Nanobody edits at a helix-and-loop site on a PucR family regulator

A phenylalanine on a loop near the target's C-terminus was the most distinctive residue of this site, an aromatic ring beside a largely charged helical surface. The target was a PucR family transcriptional regulator from Bacillales, possibly a single domain of it, and the binder was a nanobody. All structures and binding effects here were computed from predicted complexes, and none was measured.

Target: MMLKFRLAFSTPFQAMGNFSQSYIDCDLALKISDESEVFISYAELEPKALIYKIDRAWVEKFTTRIMNKTLDKYADTLETFFKNNLNIQQTADDLFIHRNTLIYRLSKIEKATGYNPKRFKDALTLQLVLWSDKKLKSEEFAN

Starting nanobody: DVQLVESGGGLVQPGGSLRLSCAASESIDSYYRMAWYRQGPGEQRELVAVIYDTDRQRYADSVKGRFTISRDNAKNMVYLLMSNLRPEDTAVYYCNRYYGGPWGQGTQVTVSS

Predicted complex (target, then binder):
Amino acid sequence: MMLKFRLAFSTPFQAMGNFSQSYIDCDLALKISDESEVFISYAELEPKALIYKIDRAWVEKFTTRIMNKTLDKYADTLETFFKNNLNIQQTADDLFIHRNTLIYRLSKIEKATGYNPKRFKDALTLQLVLWSDKKLKSEEFAN
Amino acid sequence: DVQLVESGGGLVQPGGSLRLSCAASESIDSYYRMAWYRQGPGEQRELVAVIYDTDRQRYADSVKGRFTISRDNAKNMVYLLMSNLRPEDTAVYYCNRYYGGPWGQGTQVTVSS
Repeated sequence: MMLKFRLAFSTPFQAMGNFSQSYIDCDLALKISDESEVFISYAELEPKALIYKIDRAWVEKFTTRIMNKTLDKYADTLETFFKNNLNIQQTADDLFIHRNTLIYRLSKIEKATGYNPKRFKDALTLQLVLWSDKKLKSEEFAN
Repeated sequence: DVQLVESGGGLVQPGGSLRLSCAASESIDSYYRMAWYRQGPGEQRELVAVIYDTDRQRYADSVKGRFTISRDNAKNMVYLLMSNLRPEDTAVYYCNRYYGGPWGQGTQVTVSS
């Protein structure tokens, strides 16, 4: 098996290997990394690793309750919003849309899920659902 | 409390075709994902095909090009069109949203030479 390895860096961390070997190994890090990403933030790596350690049946129950057509449609918008620390203007700029379009999309997500992306605890739940859905999709045909 | 009822199975010769149906007891318009699974004798249940609400479809390698999943949200139905059936396709077929259940009775497909 040829192992592809991508380096994860964050300030103040210099090398992923020494620190991540305390509870995140290289195989897990590769599973949770997007193939298109050259670097992954350590801050993103740790919470994703928790999702990949949870029993699949629990992840499925959680995802089934919250995931829907509207959330899937706007998943990239929501991920960008979370990466920008819930900053509306920066997110709209990164997506090349007007801020009013972003506000509309966030309101559609809240209407469809009952979770307000602008509230931290609701945003946490939505982020976990998005990571959970990605995990489930990546494992669908892994036999 | 959705109930999913599978039907359309039967005995067919190798190379034959069947269309399986999955009837839902409630609207599936909001369902993000619907899938077909199968369980052969003494085997674990495996994912065969999935369809998302964006009409994206994915298939197990063993059935690519032979099986087609589709959904009709207006009728609350999900279908699996199986063509060029082989003896190794013999299984009880189930529809579900995700692997974790709950499972219906399924529908038996038997491909016998």

Numbering runs sequentially along each chain, without an antibody scheme. Each design was compared with the parent, the best sequence up to that point.

The first design changed Y to G at position 32 in CDR1. The tyrosine had rested against target M67, N68, D72 and D133 and hydrogen-bonded to D133 and K137. The edit was predicted to be strongly deleterious and was dropped. No reliable complex emerged, probably because glycine offered neither the ring's surface nor its hydroxyl.

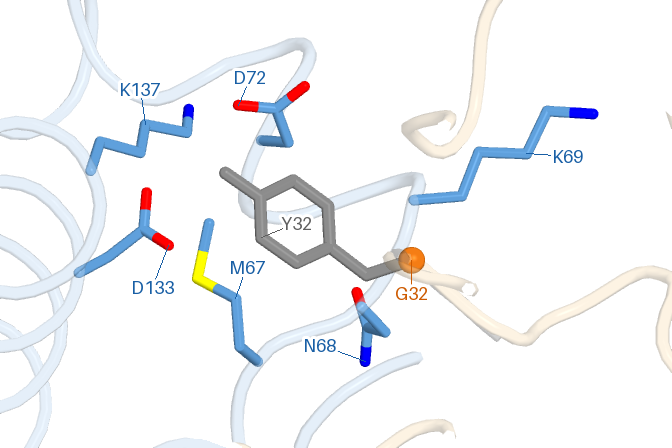
Y to G at position 32 on the parent's pose, with the old side chain gray, the new residue orange and target residues, including M67, D133 and K137, blue. In every panel, a dashed line is a polar contact in that particular model; the discussion ignores those that don't recur across predictions.

The next design combined S to G at position 30, T to N at position 54 and R to S at position 56. Binder S30 had grazed target N68 and K69, and T54 had no stable contact. Binder R56 had formed a salt bridge with target D72 while lying near the similarly charged K137. This was a better predicted binder and became the parent. Binder G30 and S56 made no lasting contacts, N54 brushed target K69 and D72, and binder D53 no longer sat close to D72. Relief of two like-charge pairings may have outweighed the lost salt bridge, though no single edit could be credited.

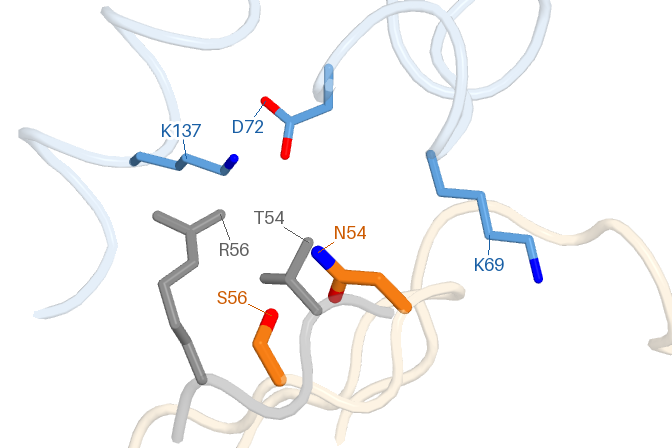
R to S at position 56 and T to N at position 54, with target K69, D72 and K137.

Another combination changed Y to W at position 52, Y to Q at position 98 and G to I at position 100. Binder Y52 had lain against target K137 and hydrogen-bonded to E140. Binder Y98 had contacted target E60, K61 and T64, hydrogen-bonding to the last, and the G100 backbone had bonded to E60. Predicted binding weakened sharply, so the parent stayed. The binder had no dependable placement, and the effects of the three edits could not be separated.

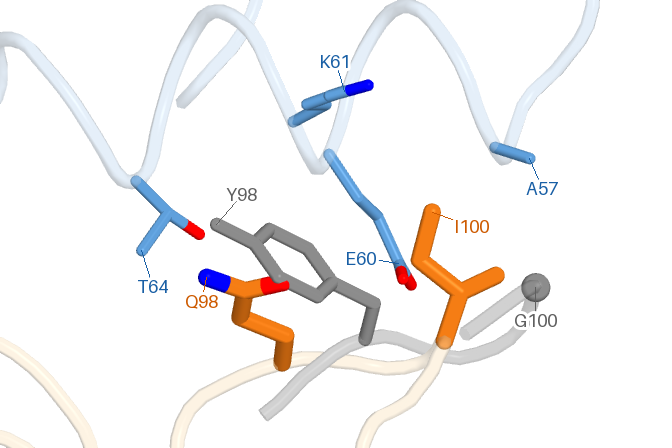
Y to Q at position 98 and G to I at position 100, with target A57, E60, K61 and T64.

V to Y at position 50 altered a CDR2 residue that had nestled against the target's phenylalanine, F141. The result was a far poorer predicted binder, and it was discarded. No convincing complex formed, perhaps because tyrosine was too bulky for the space.

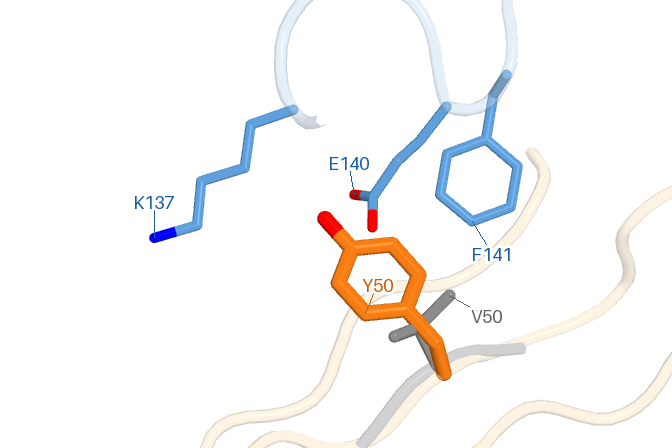
V to Y at position 50 on the parent's pose, with target K137, E140 and F141.

V to A at position 50 shortened the same side chain next to target F141. This was predicted to be highly deleterious, and valine stayed. The binding mode was uncertain, and a lone methyl group may have covered too little of the ring.

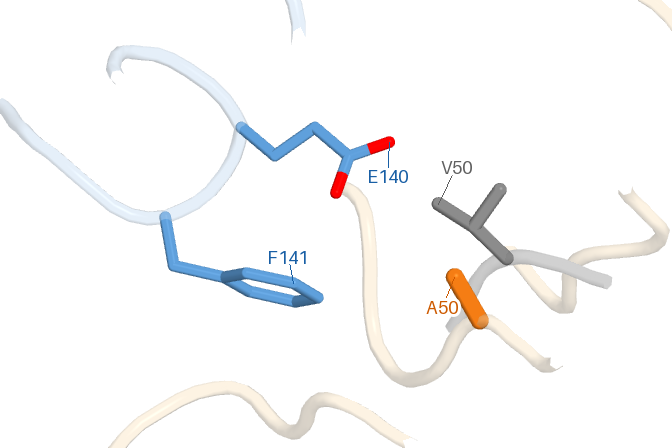
V to A at position 50, with target E140 and F141.

V to K at position 50 put a long, charged side chain at that F141 contact. It was predicted to weaken binding greatly and was rejected, again with no trustworthy complex. Together, the substitutions suggested a snug nonpolar space suited to valine's size.

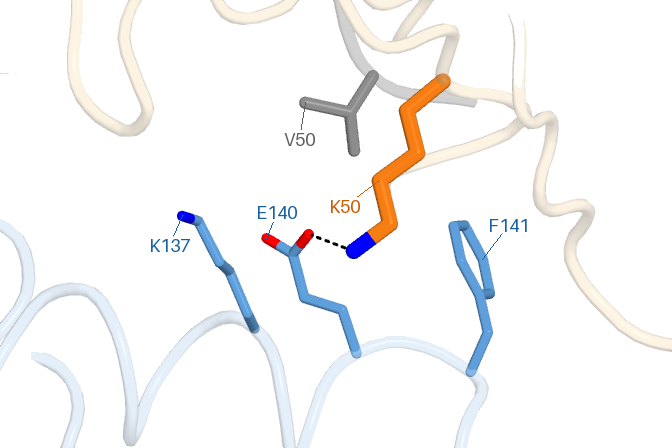
V to K at position 50, with target K137, E140 and F141.

With Y to V at position 32, a small hydrophobe replaced the ring that touched target M67, N68 and D133 and hydrogen-bonded to D133 and K137. The design was a much poorer predicted binder and was set aside. Like glycine, valine gave no reliable placement, implying that the position needed tyrosine's reach, its hydroxyl or both.

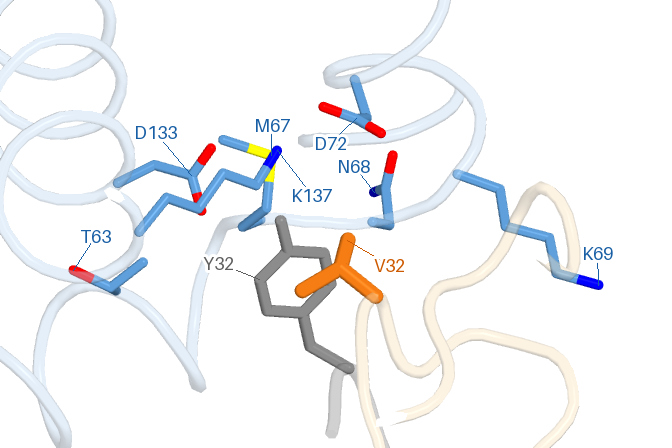
Y to V at position 32, with target residues including M67, N68, D133 and K137.

N to D at position 54 added a charge where the asparagine had only skimmed target K69 and D72. The edit was predicted to be severely deleterious and was not kept. No credible complex was found. A carboxylate beside binder D53 may have been repelled by target D72.

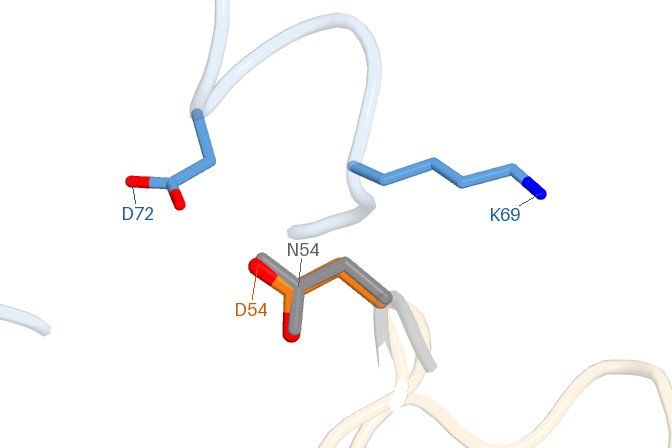
N to D at position 54 on the parent's pose, with target K69 and D72.

G to S at position 101 changed a CDR3 residue with no persistent target contact. It was predicted to strengthen binding, and the design became the parent. The serine made no stable contact either, so the contacts did not explain the gain. It might have restrained the loop.

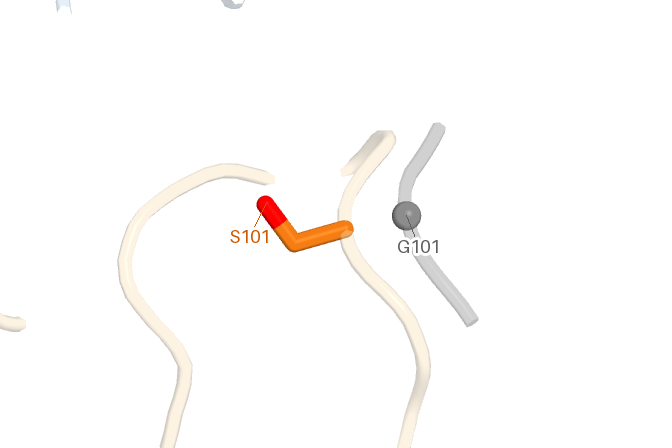
G to S at position 101, with no target residue close enough to draw.

D to S at position 53 replaced an aspartate that had touched target N68 and K69 and hydrogen-bonded to the K69 backbone. The edit was predicted to be roughly neutral, so aspartate remained. Serine still touched K69 and hydrogen-bonded to target D72, while binder G30 gained a backbone-to-backbone bond with K69 and Y32 met D72. One set of polar contacts seemingly compensated for another.

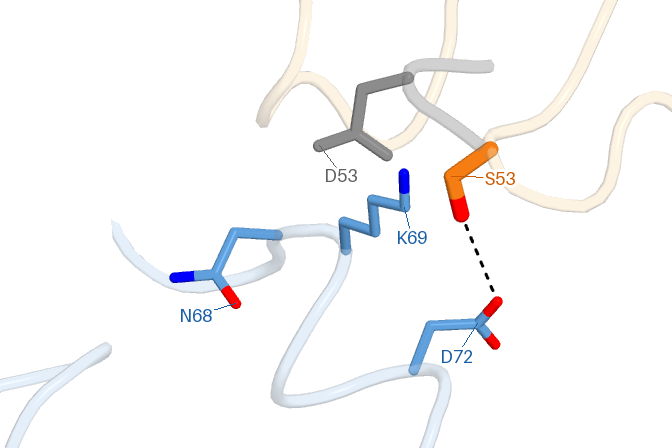
D to S at position 53, with target N68, K69 and D72.

G to H at position 100 added a side chain where only the backbone had bonded to target E60. This was predicted to be beneficial and was carried into the new parent. Histidine kept the backbone bond, added another hydrogen bond to E60 and lay against target R56, A57 and E60. Binder Y32 also gained contact with D72. The polar ring probably helped by covering more of the helix while pairing with the glutamate.

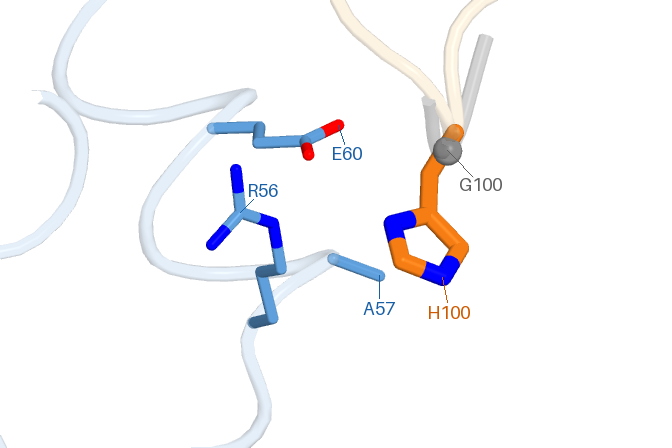
G to H at position 100, with target R56, A57 and E60.

Y to G at position 99 removed a ring that had only lightly touched target E60. The design was a poorer predicted binder and was dropped. Glycine still grazed E60, but binder R33 traded its salt bridge with target E140 for one with D133, plus hydrogen bonds to T63 and T64. Binder Y98 lost target L136, and Y32 lost D72. The tyrosine may have supported the loop shape that positioned these residues.

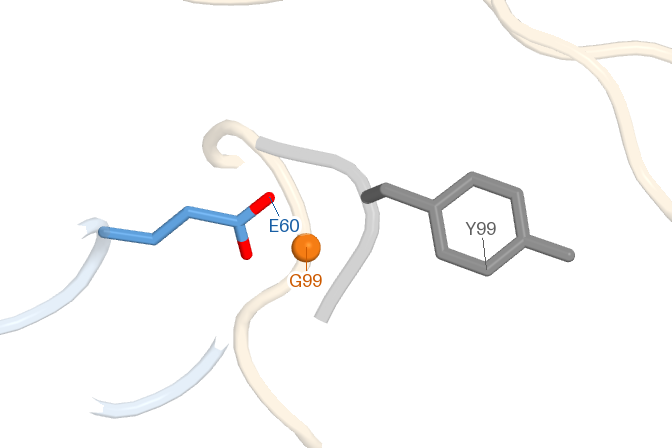
Y to G at position 99, with target E60.

One design joined Y to K at position 52, R to Y at position 58 and R to L at position 97. Binder Y52 had engaged target K137 and E140, and R97 had brushed T64. Binder R58 had hydrogen-bonded to the K137 backbone, leaned on E140 and F141 and formed a salt bridge with E140. The set was predicted to be very deleterious, and the parent stood. No dependable complex remained. Losing two partners of E140 was a plausible cause, though the edits were not isolated.

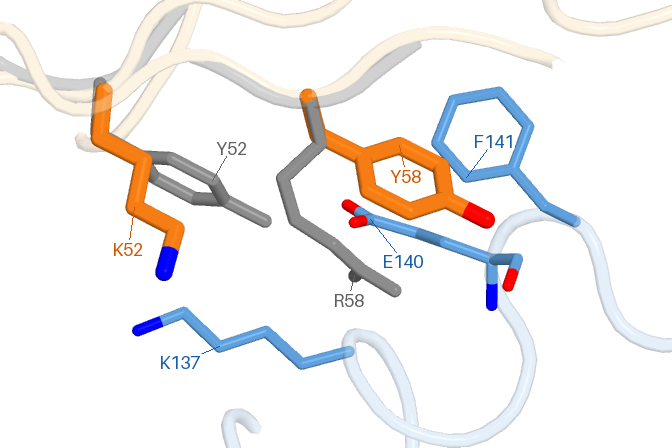
R to Y at position 58 and Y to K at position 52 on the parent's pose, with target K137, E140 and F141.

Y to K at position 98 replaced the ring lying against target E60 and L136. Predicted binding fell steeply, and tyrosine was retained. The binder could not be placed with confidence. Although lysine might have paired with E60, it probably could not replace the broad contact with the leucine.

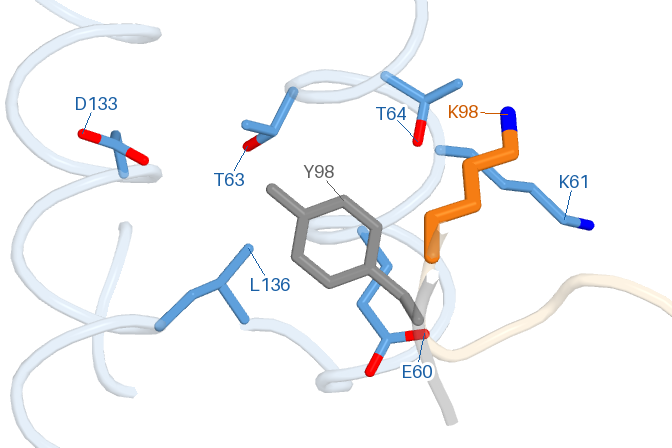
Y to K at position 98 on the parent's pose, with target residues including E60, T64 and L136.

R to E at position 58 reversed the charge of the residue that held target E140, F141 and the K137 backbone. This far poorer predicted binder was rejected. The glutamate had no stable contact, binder Y52 lost its bond to E140, and Y32 lost D133 while settling against K137. Repulsion from E140 probably disturbed the wider interface.

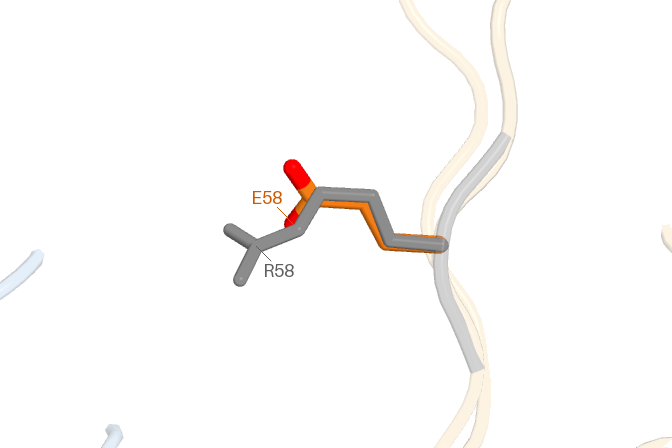
R to E at position 58, with the parent laid onto the new pose and no target residue close enough to draw.

H to I at position 100 exchanged the ring that had touched target R56, A57 and E60 and hydrogen-bonded to E60. The edit was predicted to weaken binding considerably, so histidine stayed. Isoleucine contacted target T64 instead, binder R33 moved from E140 to T63 and D133, and R58 leaned on K137. A branched, nonpolar side chain seemed ill suited to E60, consistent with the earlier combination containing I100.

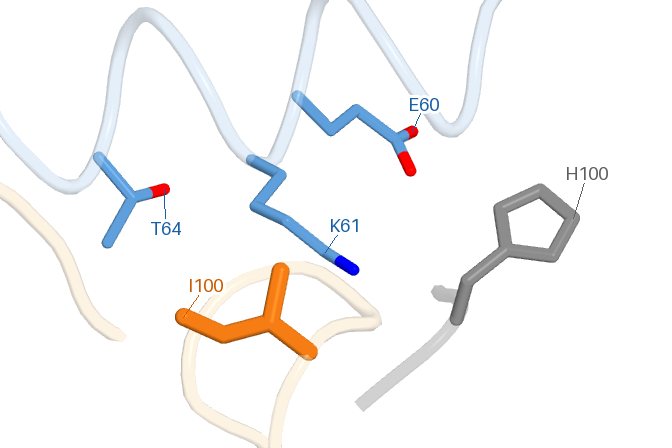
H to I at position 100, with the parent laid onto the new pose and target E60, K61 and T64.

The best design overall carried G30, N54, S56, H100 and S101. It was a far better predicted binder than the start, although its modelled interface was only moderately confident.

Final nanobody: DVQLVESGGGLVQPGGSLRLSCAASESIDGYYRMAWYRQGPGEQRELVAVIYDNDSQRYADSVKGRFTISRDNAKNMVYLLMSNLRPEDTAVYYCNRYYHSPWGQGTQVTVSS

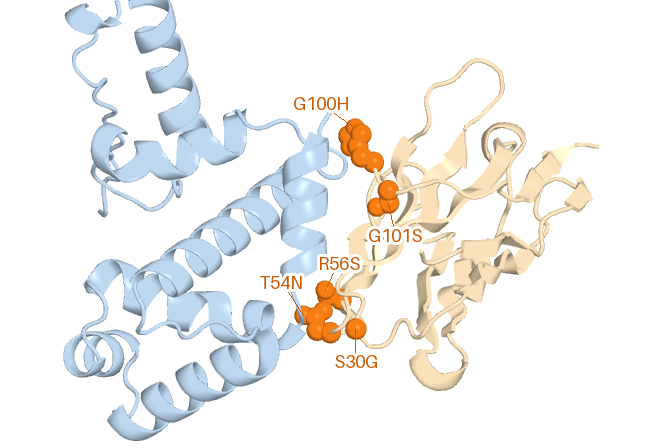
The final complex, with the target pale blue, the binder pale orange and side chains that differ from the start as orange spheres.

For this target, the predictions favored a compact hydrophobe, binder V50, against target F141, flanked by framework L47 and A60. Around target E140 they favored a positive charge at binder position 58, accompanied by R33 and Y52. Tyrosine suited position 32, spanning target M67, D133 and K137, and position 98, against E60 and L136. Histidine suited position 100 as a polar partner for target E60, while position 53 accepted aspartate or serine. The predictions argued against resizing or charging binder V50, shrinking Y32 or Y99, placing acids at 54 or 58, and using lysine at 98 or isoleucine at 100.